Substitutions in a minibinder against bacterial shikimate kinase

A tryptophan on one of the target's helices is the most distinctive residue at this site on bacterial shikimate kinase. The binder was a 63-residue helical miniprotein. All structures and binding effects here, however plausible, were computed rather than measured.

Target sequence: MDARAILIMGNSGSGKSTLARALAERRGLAHLDLDTIAYAEPAVRDTLDASLAKLRAFASEHASSGWVAEGCYGDLVEAALARCDLLVFLDPGVERCLAHNQARPWEPHKYGSKADQDANLAMLQSWVRSYYERSDACSLAVHRRVFGAFDGPKQRVVDGAAWLREQAPSDTA

Starting binder: MKWLEKRAKGYSEKQKELLMKMYKLYQQGEINEIFAIEEEVKDDPKLLKVFEAFIDFMEFILS

A model of the two together, with the target as the first chain:
Amino acid sequence: MDARAILIMGNSGSGKSTLARALAERRGLAHLDLDTIAYAEPAVRDTLDASLAKLRAFASEHASSGWVAEGCYGDLVEAALARCDLLVFLDPGVERCLAHNQARPWEPHKYGSKADQDANLAMLQSWVRSYYERSDACSLAVHRRVFGAFDGPKQRVVDGAAWLREQAPSDTA
Amino acid sequence: MKWLEKRAKGYSEKQKELLMKMYKLYQQGEINEIFAIEEEVKDDPKLLKVFEAFIDFMEFILS
């Protein structure tokens, strides 16, 4: 039976949004980027209650199709665990995350120019490397704690594309 | 940077010094050194707030 309420967490470059888009396309799930609900205003985190209320509204709106939500915010993922039927921790390791970020196409919705994106890449790669040592909501330490404490269905996934290929096709579409 | 200027409004001199220290480290890519500052400020609520706001800023920009 295919999961219909999926949470995906992991480092920058781990393939969260790629996997979420693929699941959404394959299984007809609605896709929520947690970046869109985590903040009250730019760079100011919303309360967990407020963010969770937005997730609940999204889940309710898409109850029949199901949903996949993805992001790095381990505190928000932890608060949302009661609503999911599968937790995926994308944990491919630092080298794959660095390679994925290096290979990203130009993202005009995030940057004003390719030069701006290229300049930001060095900082992003430093952030990716620090994942394994820091302690914030988007860190390995928090993701491992959230994953370990969850008692429901969960999987640690090294390669999201390979994992998706191993899943049975949805017969219930 | 405009976020730094906006956030620093109303900060004490000590809070501004901490913010600028963290921003220098950020510009140098010294992310782990920024997180090490928590031990220096955890017992000062006003400085801890500045530290936490900077962590939120980095998560916003780099996530």

Initially, binder helix 3 and the end of helix 4 lay against that tryptophan, W127, while binder W3, F57 and F60 reached the target's Y39–R45 loop. Each mutant was built on and compared with the best design so far, called the reference.

1. As a result of I31L, F57L and L62V, predicted affinity fell sharply. The binder shifted. L31 kept target S126 but lost W127 and S130, and the smaller V62 traded target M123 for L124 and S12. Poorer coverage of the tryptophan's helix may have contributed, though no substitution was isolated.

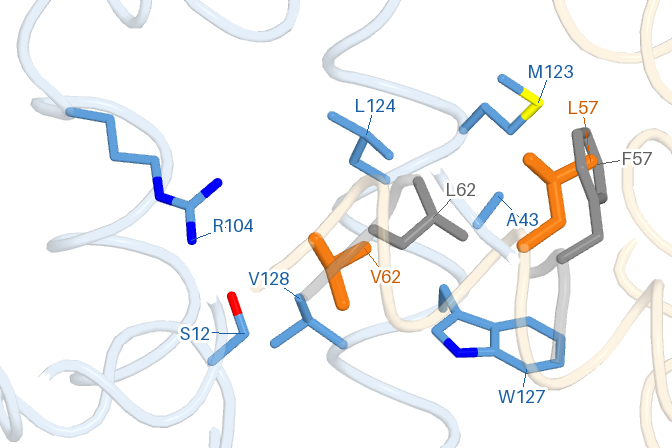
L62V and F57L near target M123, W127 and A43, with old side chains gray, new ones orange and target residues blue. Each close-up shows one of several predicted models, with close polar atoms joined by dashes; the text counts only contacts that most of the models share.

2. For the R7V, F35Y, F57W and F60D mutant, predicted affinity dropped steeply. No reliable pose emerged, leaving no new contacts to read. One suspect was F60D, which put a charge where a ring had covered target Y39, P42 and A43.

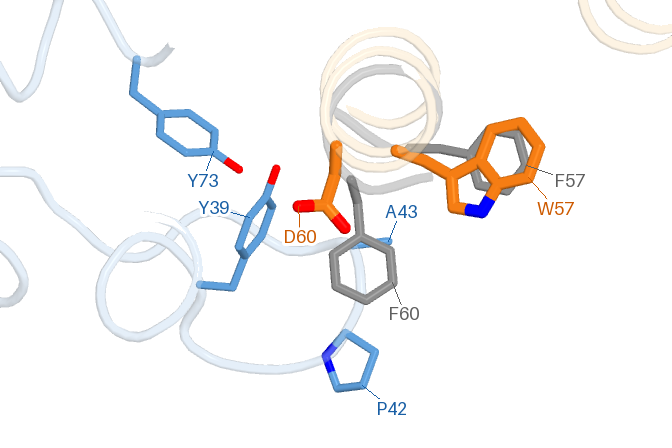
F60D and F57W laid onto the earlier pose, beside target Y39, P42 and A43.

3. When introduced into the binder, L62F improved predicted binding. The phenylalanine kept leucine's contacts with target M123 and W127 and added L124, so the larger ring probably filled this hydrophobic patch better. Binder S63 also gained a hydrogen bond to target D35. This became the reference.

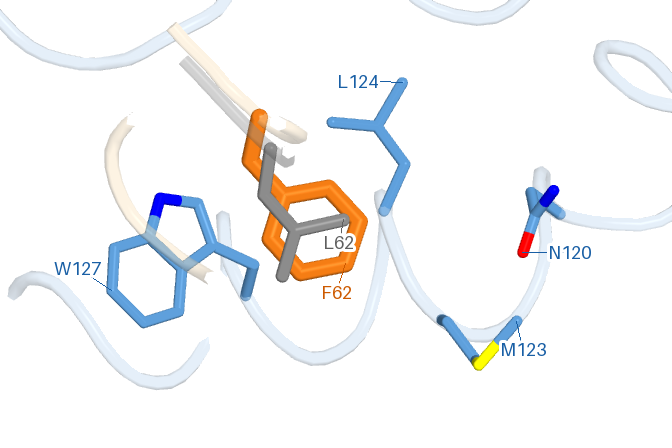
L62F beside target M123, L124 and W127.

4. The computed verdict on G29N, I31V, N32L and E52N was beneficial. Loop residue 29 had only grazed target S126; as asparagine it lay against A122 and M123 and hydrogen-bonded to S126 through its backbone. V31 added target M123, L32 exchanged a hydrogen bond to target E133 for packing against S130 and E133, and N52 made no lasting contact. Broader coverage of this helix was a plausible cause, and all four were carried forward.

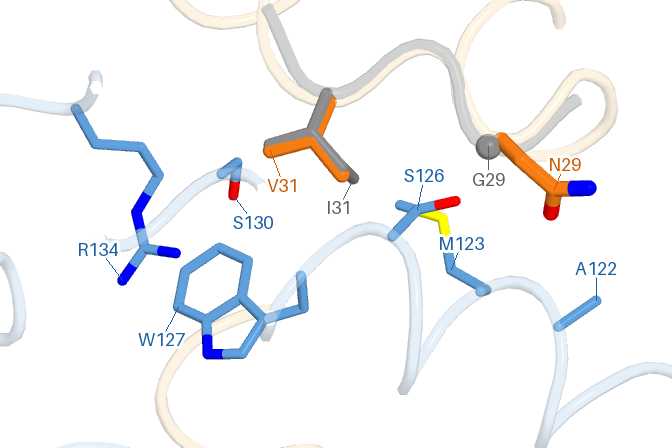
I31V and G29N along target A122, M123, S126 and W127.

5. With E59V, predicted affinity held. The glutamate had formed a salt bridge with target R45 but also sat near the negative D136. Valine gave up both and rested on target Y73 and W127, so loss and relief may have cancelled. The reference stayed.

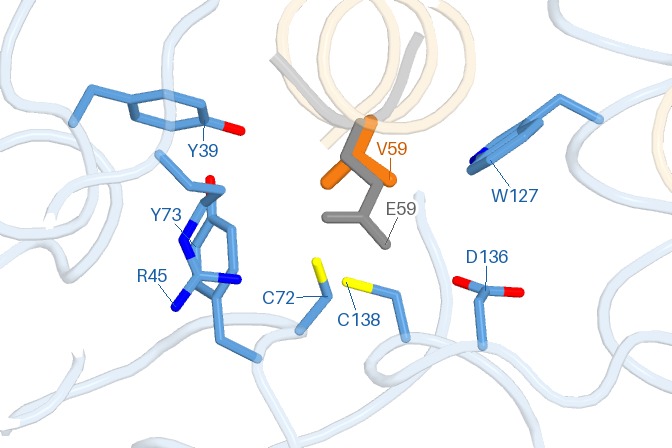
E59V among target R45, Y73, W127 and D136.

6. For R7Y, D56N, E59M and S63R, modelled affinity fell. Y7 lost target V44, M59 lost the R45 salt bridge, and R63 swapped a hydrogen bond to target Y73 for contacts with D35 and K110. Binder F62 also lost its backbone bond to target S12. Since E59V had been tolerated, the missing salt bridge alone seemed an unlikely explanation.

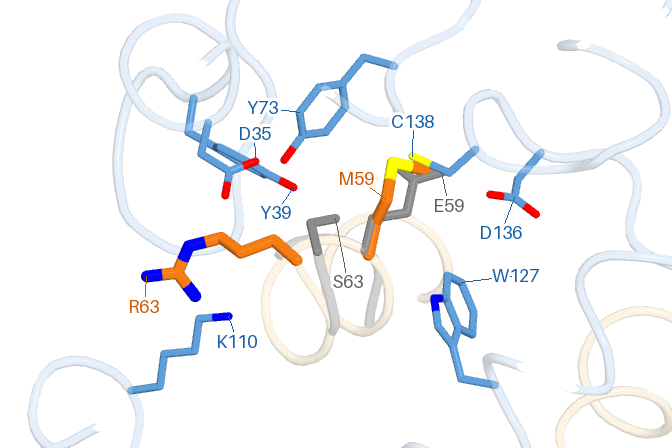
E59M and S63R near target D35, K110, W127 and D136.

7. Together, Y26H, A53P, F57H and E59D severely impaired predicted binding. The shorter D59 paired with target R134 but left W127 and remained near D136. Both histidines kept their predecessors' partners. Proline lacks a backbone NH and may have strained binder helix 4, a cost that contacts would not reveal.

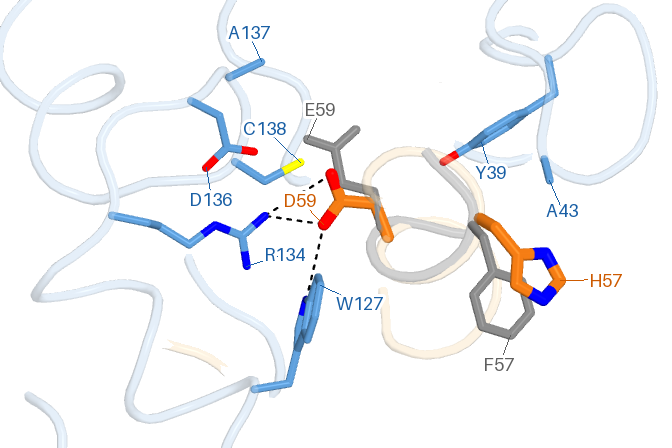
E59D and F57H near target A43, W127, R134 and D136.

8. S63A was computed to be inconsequential. The binder's last residue lost its hydrogen bond to target Y73 and made a backbone bond to K110 instead, suggesting that the hydroxyl was dispensable. Serine was retained.

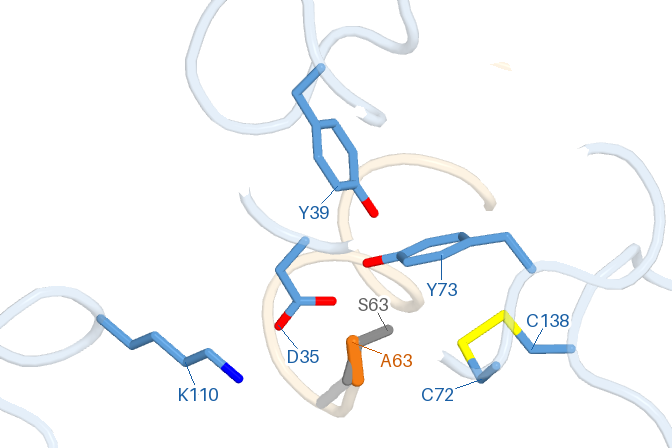
S63A near target Y73 and K110.

9. After F57M, F60I and S63M, predicted affinity decreased greatly. M57 only brushed target A43, I60 lost P42 and the backbone bond to Y39, and M63 left Y73 for D35 and R104. Binder W3 and R7 also lost contacts on the Y39–R45 loop. Although binder D56 gained some there, they apparently could not replace the two rings.

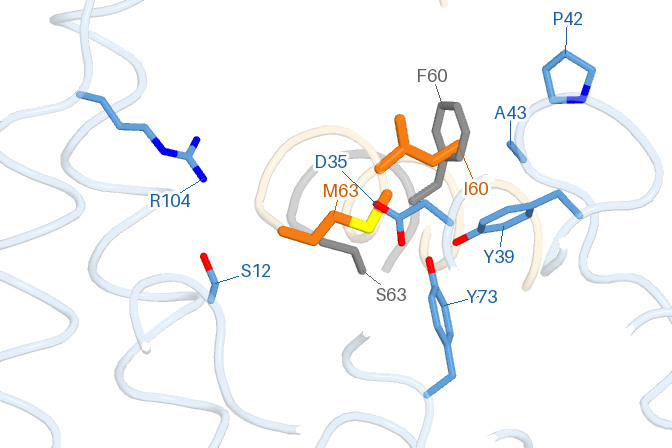
F60I and S63M near target D35, Y39, P42 and R104.

10. For the F35D mutant, predicted affinity stayed level. That was surprising, because the binder's new aspartate lost target W127 and sat near the like-charged D136. New contacts elsewhere, including a salt bridge from binder K6 to target E41, may have compensated. The reference kept F35.

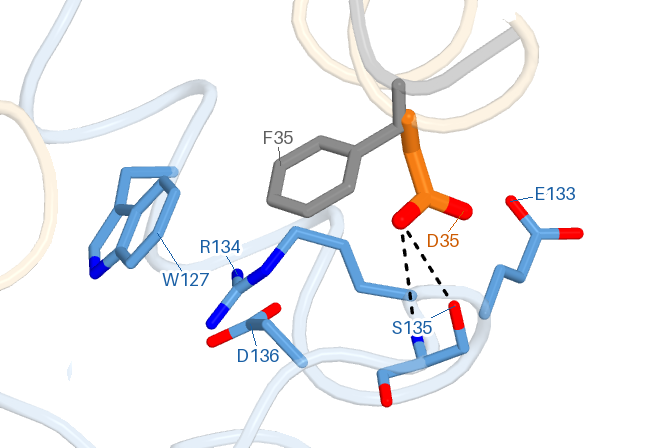
Binder F35D beside target W127, R134 and D136.

11. L32A, F35M, M58L and F60Y had no appreciable net effect on predicted binding and were not kept. A32 lost steady contact and M35 touched only target R134. However, L58 still met target W127 and Y60 preserved phenylalanine's contacts, consistent with either aromatic ring suiting position 60.

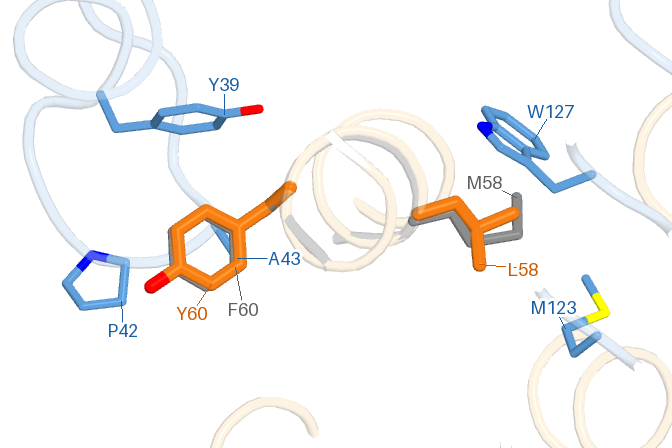
F60Y and M58L near target Y39, P42 and W127.

12. The computed verdict on N29F was strongly detrimental. Residue 29 lost target A122, M123 and S126, the binder moved, and its V31 lost M123 as well. With just one substitution, the blame was clear. Perhaps the ring was too bulky, or the loop needed a backbone shape that glycine and asparagine adopt more readily.

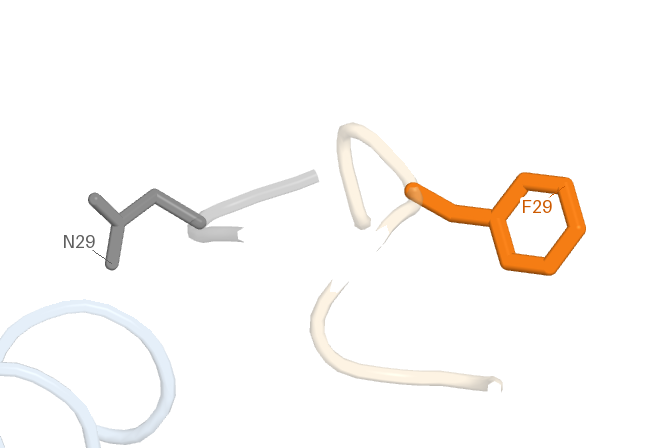
N29F with the old binder laid onto the new pose, where no target residue is close enough to be drawn.

13. As a result of W3I, F35L and F60L, predicted affinity decreased. I3 lost target A43, L35 lost W127 and D136, and L60 lost P42. Since position 35 had tolerated aspartate, the missing rings at 3 and 60 were the likelier causes.

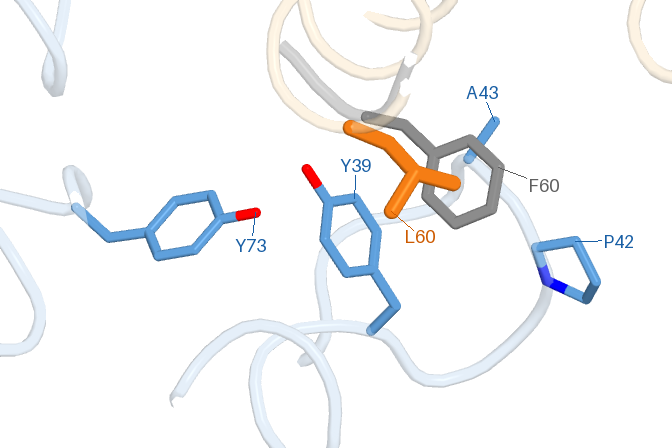
F60L beside target Y39, P42 and A43.

14. For R7Q, modelled affinity stayed about the same. Glutamine lost arginine's contact with target V44, and binder W3 slipped off P42, suggesting that neither contact was essential by itself. The reference kept R7.

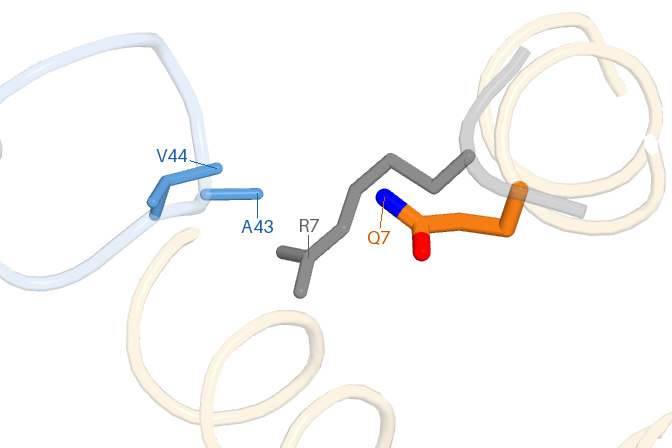
R7Q near target A43 and V44.

15. Introducing W3Y, E59K and I61L improved predicted binding. K59 lay against target W127 and C138 and formed a salt bridge with D136, replacing a like-charge pairing. Y3 kept target P42 and A43 and hydrogen-bonded to the K110 backbone. L61, where isoleucine had made no stable contact, packed against target Y111 and bonded to K110 through its own backbone. Any of these could have helped, and all were carried forward.

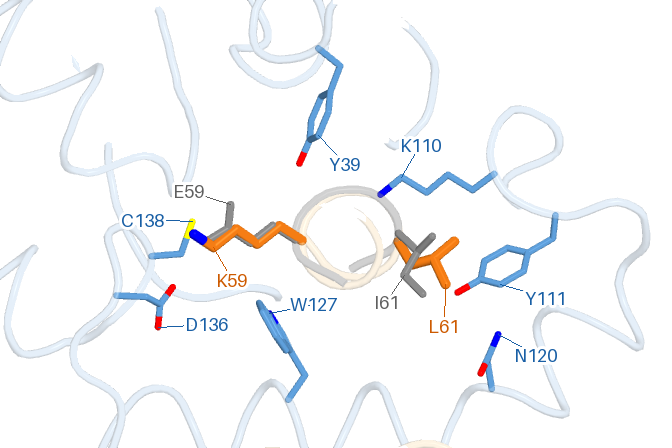
E59K and I61L near target K110, Y111, W127 and D136.

16. Y3P, R7E, L32S and F57T were computed to be highly detrimental. None of the four new residues held a steady contact, the binder shifted, and its L61 left target Y111. Stripping several contacts from the Y39–R45 loop at once probably unseated it.

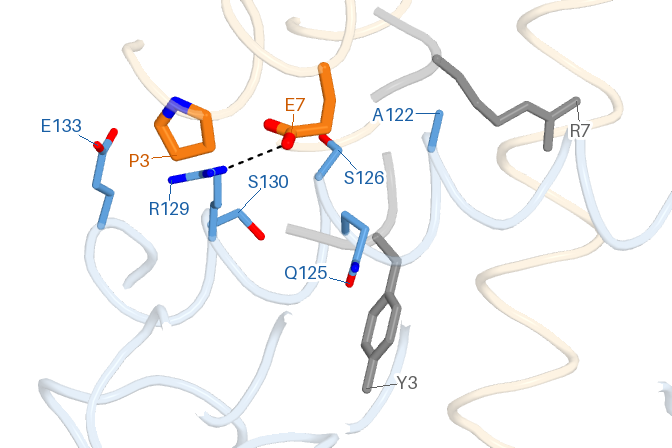
Y3P and R7E with the old binder laid onto the new pose, near target S126, R129 and E133.

The best design was mutant 15, which carried W3Y, G29N, I31V, N32L, E52N, E59K, I61L and L62F. Its predicted binding was far better than the starting binder's, with a confidently modelled interface.

Final binder: MKYLEKRAKGYSEKQKELLMKMYKLYQQNEVLEIFAIEEEVKDDPKLLKVFNAFIDFMKFLFS

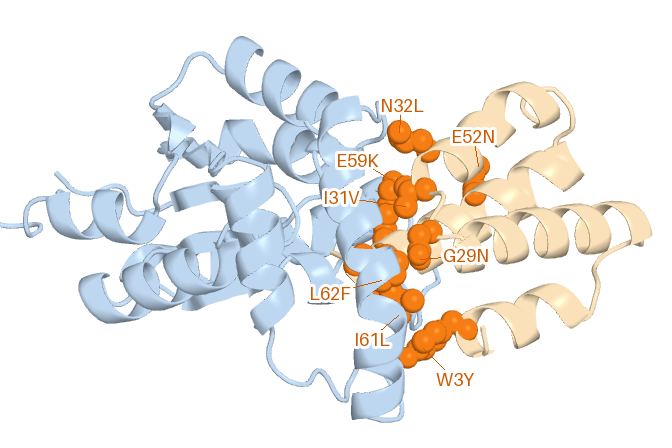
The final complex, with the target pale blue, the binder pale orange and side chains that differ from the start as orange spheres.

For this target, the predictions favored hydrophobic coverage of M123, L124 and W127, with phenylalanine at binder position 62, valine at 31 and a nonpolar residue at 58. They favored asparagine over phenylalanine at 29; that and F62 were the preferences isolated by single substitutions. On evidence from combined changes, they favored aromatics at binder 3, 57 and 60 against the target's Y39–A43 stretch, lysine at 59 facing target D136, and leucine at 61 beside target Y111. Binder positions 7, 35 and 63 tolerated the single changes tried. The things to avoid, by these predictions, were a bulky ring at 29 and, less certainly, proline within helix 4, replacing F57, or a nonaromatic residue at 60.